A helical surface that mixes charged side chains with small alanines, histidines and a tyrosine poses a double problem: a binder has to complement the charges while fitting closely against the less polar patches between them. Here that surface belongs to an ESX-1 secretion-associated protein from Mycobacterium, and the binder is an antibody Fv. All structures and effects on binding described here come from computation, not experiment.

Target: MYTDAALEQAVAEFAELDRVERIGETRGHLLTHLSDAVKALHKAASSLEQLRSNTVYDVEFVDGRDGRDVATFLDDSIRNTRAAYAVAHAVIDRETP

Starting design: VH: QVQLQESGPGLVKPSQTLSLTCTVSAYSITNYAYWNWIRQHPGKGLEWIGYINYRGSTNYNPSLKSRVTISRDTSKNQFSLKLSSVTAADTAVYYCARIFKPIPFDSWGQGTTLTVSS VL: DIQMTQSPSSLSASVGDRVTITCRASQNIGDKLAWYQQKPGKVPKPLIYSADTLLSGVPSRFSGSGSGTDFTLTISSLQPEDVATYFCHQYDSEPYTFGAGTKLELK

Folding the sequences together gives this model.
Amino acid sequence: MYTDAALEQAVAEFAELDRVERIGETRGHLLTHLSDAVKALHKAASSLEQLRSNTVYDVEFVDGRDGRDVATFLDDSIRNTRAAYAVAHAVIDRETP
Amino acid sequence: QVQLQESGPGLVKPSQTLSLTCTVSAYSITNYAYWNWIRQHPGKGLEWIGYINYRGSTNYNPSLKSRVTISRDTSKNQFSLKLSSVTAADTAVYYCARIFKPIPFDSWGQGTTLTVSS
Amino acid sequence: DIQMTQSPSSLSASVGDRVTITCRASQNIGDKLAWYQQKPGKVPKPLIYSADTLLSGVPSRFSGSGSGTDFTLTISSLQPEDVATYFCHQYDSEPYTFGAGTKLELK
Repeated sequence: MYTDAALEQAVAEFAELDRVERIGETRGHLLTHLSDAVKALHKAASSLEQLRSNTVYDVEFVDGRDGRDVATFLDDSIRNTRAAYAVAHAVIDRETP
Repeated sequence: QVQLQESGPGLVKPSQTLSLTCTVSAYSITNYAYWNWIRQHPGKGLEWIGYINYRGSTNYNPSLKSRVTISRDTSKNQFSLKLSSVTAADTAVYYCARIFKPIPFDSWGQGTTLTVSS
Repeated sequence: DIQMTQSPSSLSASVGDRVTITCRASQNIGDKLAWYQQKPGKVPKPLIYSADTLLSGVPSRFSGSGSGTDFTLTISSLQPEDVATYFCHQYDSEPYTFGAGTKLELK
């Protein structure tokens, strides 16, 4: 039956177009989420700096080893998340004609 | 930490072509980034000139596009600006600067003064 | 081109004052706005990107707000080292454009 074979081919073609479009949208969401993550980490670093610079806030947290560890891990997280964005953007850019 | 340093002649005569070079240290210009030229006129604000990116693609401010060429030498880790047919209006401090998305202009060179004078 | 209108063009304030500088874009730029500090004889230093996000090492007395066309930079308690010219910058679309700057001086 020619009609059954033609229908099967049309369904496959629509599925492929939908797949390609979803890949493109997912790549865009990845970059947006990574950008938002960098912003969130910078905001956390700003909150920590406010605590460290203001004598009214929690001095024990800010002055101790735990405060230094939080600062170190935030700096590392910012660097790694920026690197993740760069790799993702460069790969997406390379694969887009 | 990435470092940028401009170099160039300082003084150029009207109608000549300005040529500036930015030397980049501690980061390869073929890795992800956008490599920009920006200028600051005396007593005025900043003007974006254009960029060359990590893939070698260029984009120029339409106001300057007819006179601007930005290029790179990846073996020297440098990118360069040529601005043709200069006039006194081109007297400015010229900066090279990096964009590393999602953050705009996150690293700047020291700037180099260009004076266009007879 | 997106025109960035910055005000005031200059202001004088005392140590401890709250300082507010505004920037208006000629069209909607979302949150794609940055603020730079330029001290006399120095290069611009980035303070804020994405309208409200401080870069690492920027003192918490600096803050940014706004979206769309109207943006503000606030210094909650002015310090002597904050004497500088401040520029806004839009990076929503090319060509990238800057405000004319606000020169901040001590009284």

HC and LC mark the binder's heavy and light chains, and residues without a chain label belong to the target. Numbering is sequential along each chain and follows no antibody scheme. In the starting design, which is the first running best, the HC loops mainly cover Arg82 to Asp93, while the LC faces Lys39, His42 and Lys43.

Round 1 pairs HC Y32F with HC R55N, and predicted binding is far weaker. In the running best, HC Tyr32 in CDR-H1 rests on Ala86 and His89 and hydrogen-bonds to the latter, while HC Arg55 in CDR-H2 forms a salt bridge with Asp93. The edits remove a hydroxyl and a positive charge. Either loss could matter, but the variant cannot be placed reliably on the target.

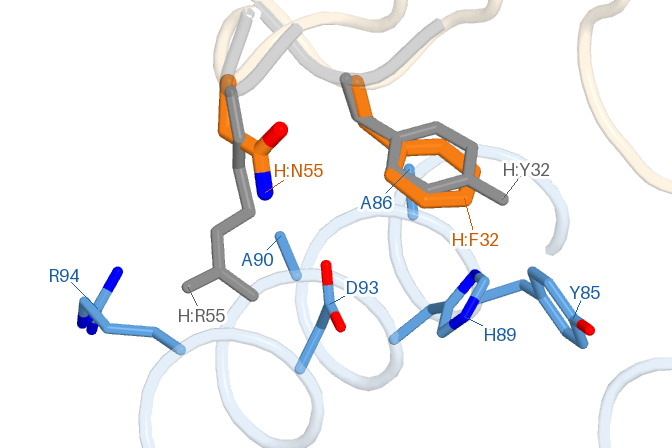
HC Y32F and HC R55N overlaid on the earlier pose near His89 and Asp93, with old side chains gray, new ones orange and target residues blue. Throughout, dashed lines are the polar contacts of just the one model drawn; the text follows the consensus of the predictions, so the two can differ.

Round 2 tries HC Y32H alone, which is expected to reduce affinity sharply. No dependable binding geometry emerges. Histidine is aromatic and can hydrogen-bond, but it is shorter than tyrosine and probably cannot both cover Ala86 and engage His89.

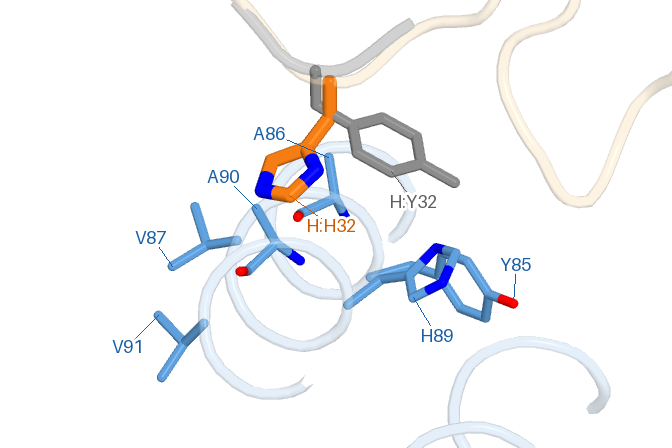
HC Y32H overlaid on the earlier pose near Ala86, His89 and Ala90.

With HC I103L in round 3, predicted binding is much weaker. HC Ile103 in CDR-H3 lies against Arg82. Leucine has the same size and merely branches at a different carbon, and with the variant's placement uncertain, the contacts do not explain so large an effect.

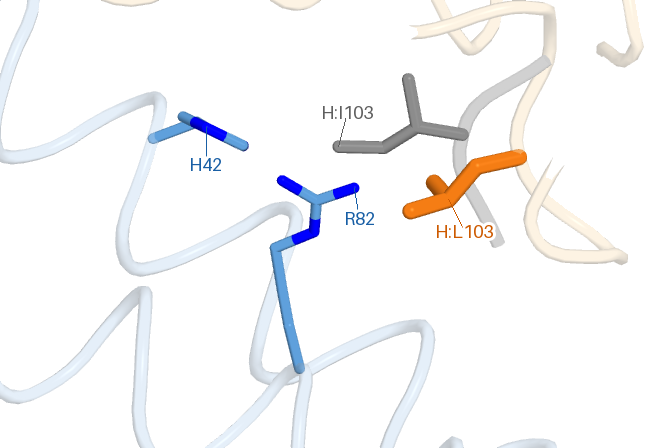
HC I103L overlaid on the earlier pose beside His42 and Arg82.

Round 4 combines HC Y32N, HC Y54V and LC Y49M, and is expected to reduce affinity greatly. Each tyrosine supplies both packing and a hydrogen bond: HC Tyr32 at Ala86 and His89, HC Tyr54 at Ala90 and Asp93, and the framework residue LC Tyr49 at Lys39 and His42. The replacements probably cannot do both jobs, though no trustworthy pose shows this and their separate effects are unknown.

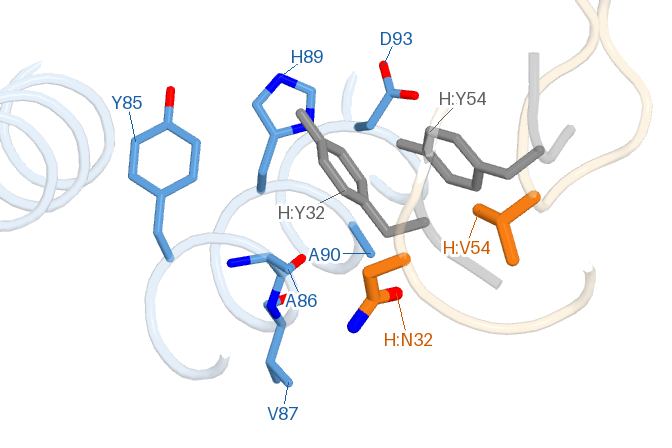
HC Y32N and HC Y54V with Ala86, His89, Ala90 and Asp93.

In round 5, HC F100D and LC K32F leave predicted binding far weaker. HC Phe100 in CDR-H3 sits against Arg82 and Ala86, whereas LC Lys32 has no persistent target contact. Aspartate might pair with Arg82 but gives up the ring's packing surface. The modelled complex is too uncertain to tell, and either edit could be responsible.

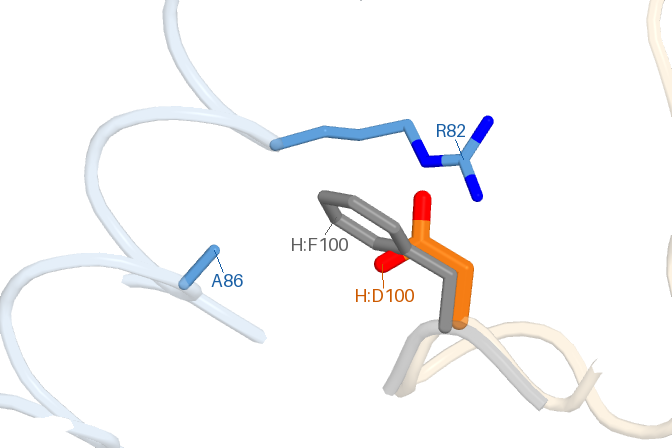
HC F100D overlaid on the earlier pose beside Arg82 and Ala86.

Round 6 brings together HC I103L, HC D106E and LC S56Y. Predicted binding is stronger, and all three enter the running best. HC Leu103 lies against His42, whereas isoleucine met Arg82, and the longer HC Glu106 keeps the salt bridge to Arg82. LC Tyr56 only grazes His42 and Ala45, much as serine grazed His42 and Ile78, and LC Thr53 gains contact with Lys43. Since HC I103L alone was very costly, its effect evidently depends on one or both companion edits.

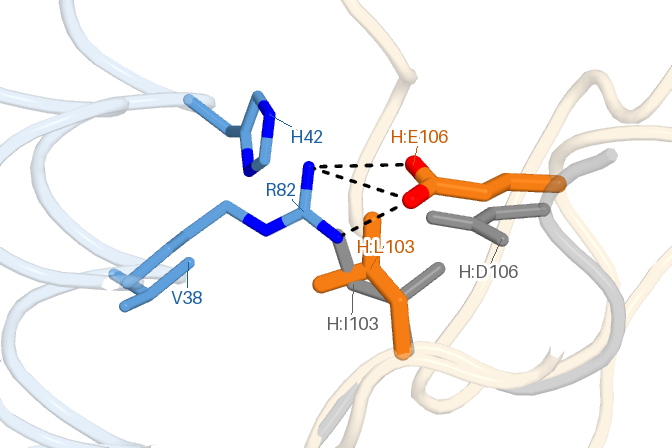
HC I103L and HC D106E with Val38, His42 and Arg82.

Round 7 makes HC Y32H, HC E106Q and LC T53K, which together are expected to reduce affinity severely. There is no reliable pose, but each edit has a plausible cost. The histidine was already unfavorable alone, glutamine removes the charge paired with Arg82, and lysine puts a positive charge where LC Thr53 nestles against Lys39, His42 and Lys43.

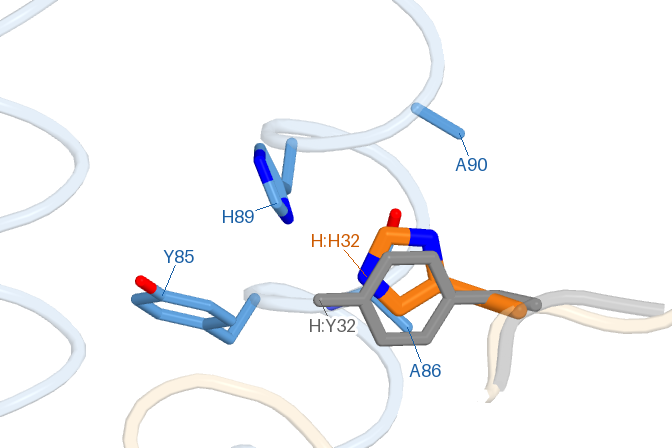
HC Y32H overlaid on the earlier pose near Tyr85, Ala86 and His89.

HC Y54K, the sole edit of round 8, gives weaker predicted binding. The tyrosine's packing on Ala90 and hydrogen bond to Asp93 disappear, and neighboring HC Arg55 no longer packs against Asp93. Although lysine might seem a natural partner for that aspartate, it ends up near Arg94, so repulsion probably adds to the cost of losing the ring.

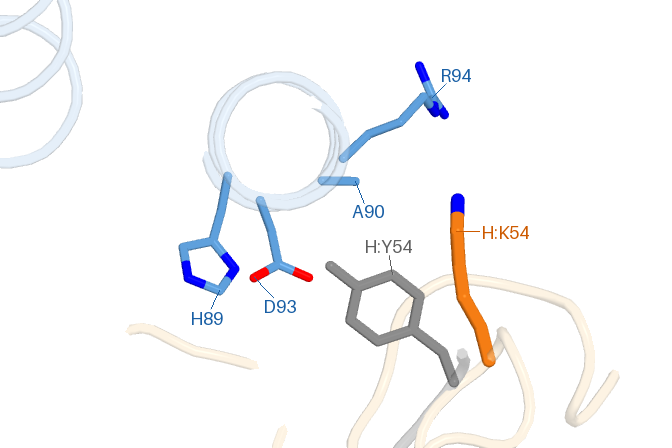
HC Y54K with Ala90, Asp93 and Arg94.

Round 9 introduces HC K101I and is expected to reduce affinity. This CDR-H3 position keeps its contact with Tyr85 and adds Arg82, while LC Tyr56 reaches Asp75. However, His89 loses its hydrogen bond from HC Tyr32 and its packing with HC Tyr34, and HC Leu103 comes off His42. Those losses appear to outweigh the gains.

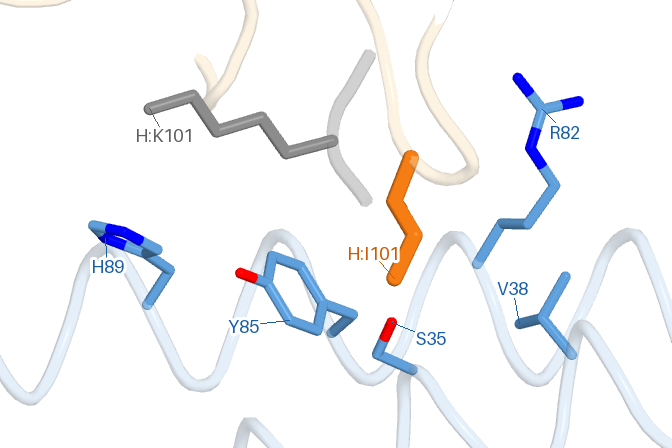
HC K101I with Arg82, Tyr85 and His89.

Round 10 joins HC F100E to the reversions HC E106D and LC Y56S, and predicted binding is about the same. HC Glu100 trades the ring's packing on Arg82 and Ala86 for a salt bridge to Arg82, which HC Asp106 also bridges. LC Ser56 again just brushes the target. Charge pairing may compensate for lost packing here, but the edits are not carried forward.

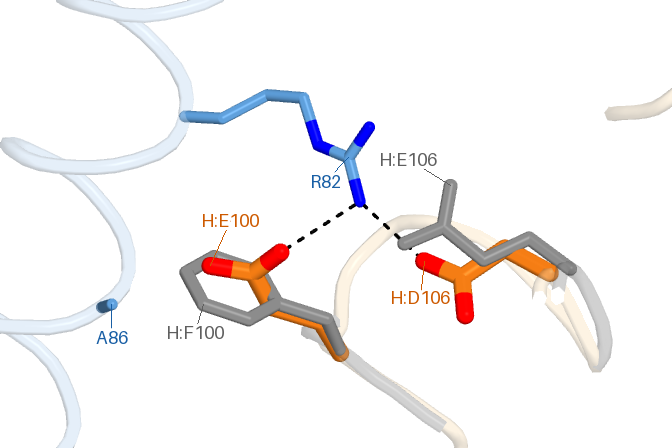
HC F100E and HC E106D with Arg82 and Ala86.

For round 11, the edits are HC Y54L, HC L103Y and LC L54K, and predicted binding is much weaker. Leucine cannot reproduce the hydrogen bond from HC Tyr54 to Asp93, tyrosine may crowd the space beside His42, and lysine adds charge where LC Leu54 skims His42 and Ser46. Without a credible pose, these remain possibilities.

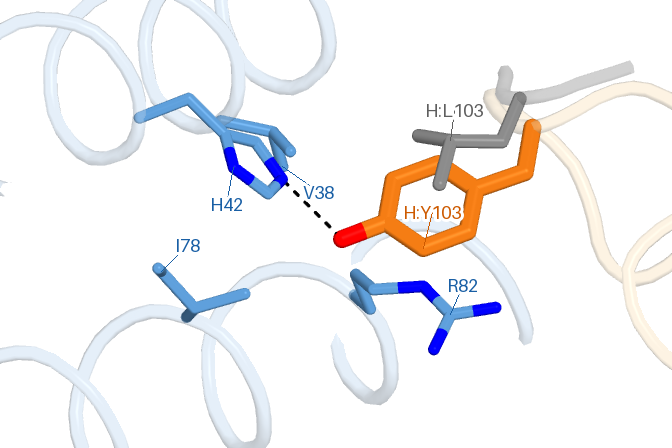
HC L103Y with Val38, His42, Ile78 and Arg82.

Round 12 pairs HC N31G with LC Y56L, which is expected to enhance affinity, and both join the running best. HC position 31 has no stable target contact before or after. In CDR-L2, LC Leu56 settles against His42 and Ile78, where tyrosine made only glancing contact with His42 and Ala45. A closer nonpolar fit is the likely explanation, though glycine could contribute through loop shape.

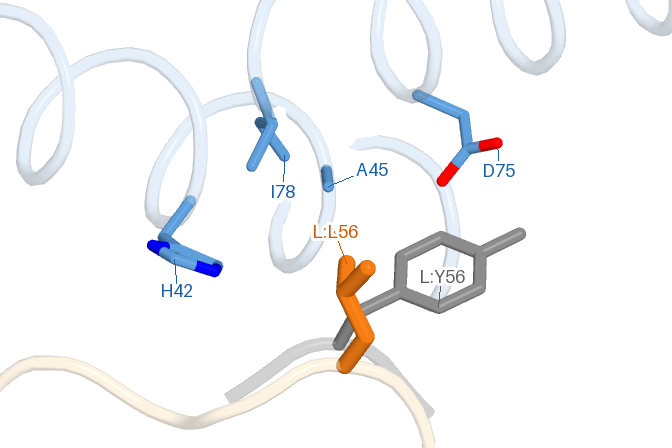
LC Y56L with His42, Ala45, Asp75 and Ile78.

In round 13, LC L55F makes predicted binding stronger and is carried forward. The leucine lightly touched His42, the phenylalanine has no consistent target contact, and HC Pro102 loses its packing on Val38. The contacts do not explain the gain, which may arise within the antibody itself.

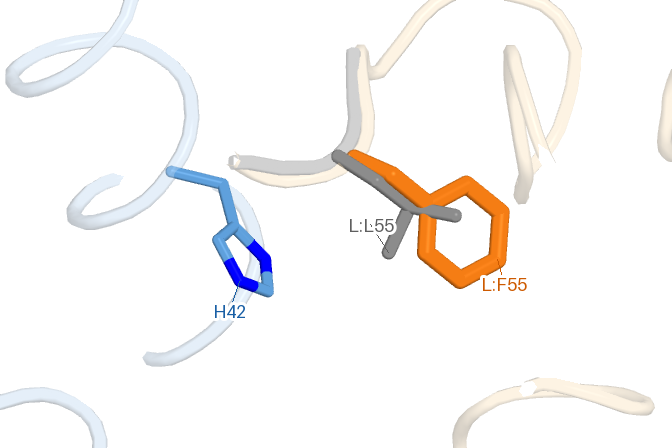
LC L55F with His42.

Round 14 tests HC Y54I, HC L103Y and LC D52T, and predicted binding is far weaker. The binder shifts on the target. HC Ile54 meets Val20 instead of Ala90 and Asp93, and HC Tyr103 leaves His42 for Leu31, Thr32 and a hydrogen bond to Tyr85. The salt bridge from LC Asp52 to Lys43 gives way to a backbone hydrogen bond with Lys39, and LC Tyr49, LC Ser50 and LC Thr53 all lose contacts. The new interactions apparently cannot replace the old arrangement.

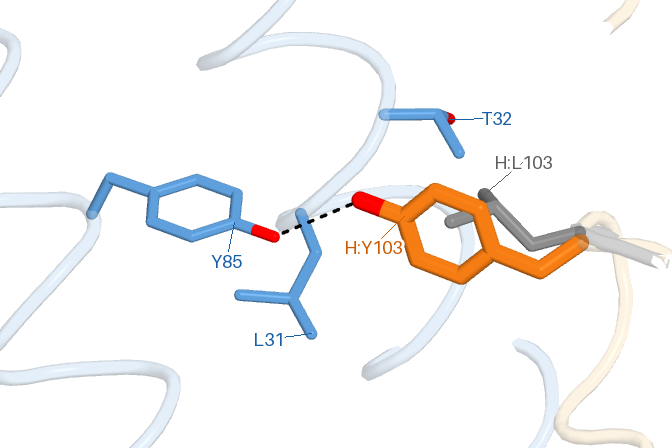
HC L103Y near Leu31, Thr32 and Tyr85, with the old binder overlaid on the new pose.

HC L103V, LC S50R and LC L54V make up round 15 and are expected to reduce affinity greatly. LC Ser50 lies against Lys39 and hydrogen-bonds to it, so arginine there probably brings both crowding and repulsion. The shorter valines may also lose touch with His42. The variant has no well-defined placement, and no single edit can be blamed.

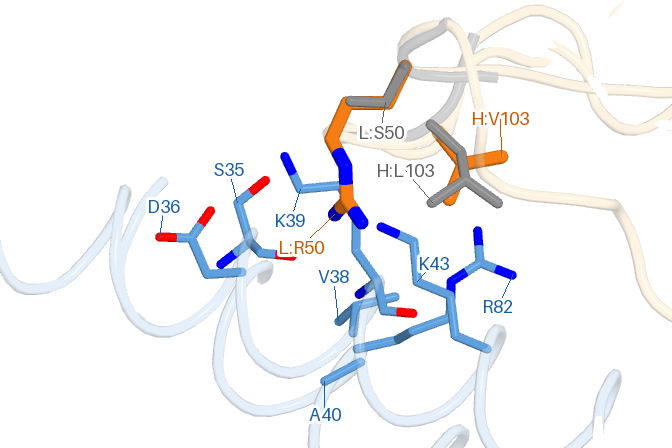
HC L103V and LC S50R overlaid on the earlier pose near Val38, Lys39, Lys43 and Arg82.

Round 16 makes HC K101P, and predicted binding is essentially unchanged. In the running best, HC Lys101 now only brushes Tyr85 and His89. Proline sits more closely on Tyr85, but HC Tyr34 loses contact with His89. The changes may cancel, and the edit is not kept.

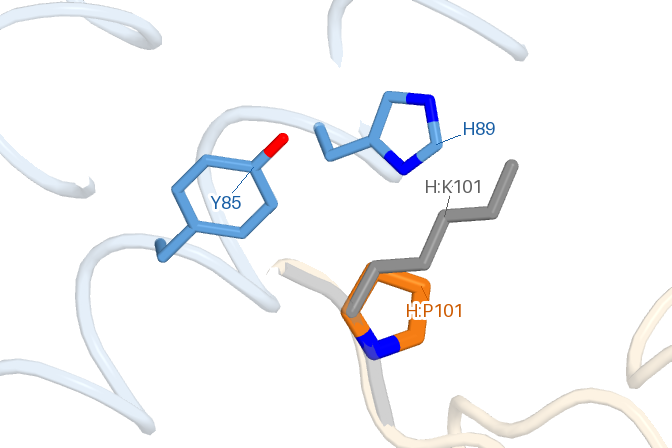
HC K101P with Tyr85 and His89.

The overall best is the design from round 13, which differs from the start by HC N31G, HC I103L, HC D106E, LC L55F and LC S56L. Its predicted binding is far stronger than that of the start, with moderate confidence in the modelled interface.

Final design: VH: QVQLQESGPGLVKPSQTLSLTCTVSAYSITGYAYWNWIRQHPGKGLEWIGYINYRGSTNYNPSLKSRVTISRDTSKNQFSLKLSSVTAADTAVYYCARIFKPLPFESWGQGTTLTVSS VL: DIQMTQSPSSLSASVGDRVTITCRASQNIGDKLAWYQQKPGKVPKPLIYSADTLFLGVPSRFSGSGSGTDFTLTISSLQPEDVATYFCHQYDSEPYTFGAGTKLELK

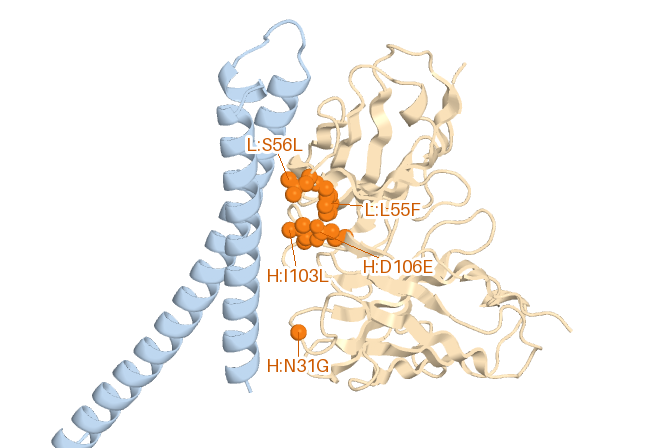
The whole final complex, with the target pale blue, the binder pale orange and side chains that differ from the start as orange spheres.

Against this target, the predictions favor tyrosines that both pack and hydrogen-bond: HC Tyr32 at Ala86 and His89, HC Tyr54 at Ala90 and Asp93, and, on less direct evidence, LC Tyr49 at Lys39 and His42. The favored designs also pair charges, setting HC Arg55 against Asp93, an acid at HC position 106 against Arg82, LC Asp31 against Lys39 and LC Asp52 against Lys43. Small polar LC Ser50 and LC Thr53 fit beside Lys39.

Nonpolar contact comes from HC Phe100 on Arg82 and Ala86, HC Pro102 on Ser35 and Tyr85, and HC Leu103 and LC Leu56 around His42, while LC Phe55 seems to help indirectly. Context matters, since HC Leu103 is favored, and HC Glu100 tolerated, only as seen alongside other edits. The predictions argue against replacing the hydrogen-bonding tyrosines, placing positive charge near Arg94 and probably Lys39 or Lys43, and gaining local packing at the expense of contacts with His89 and His42.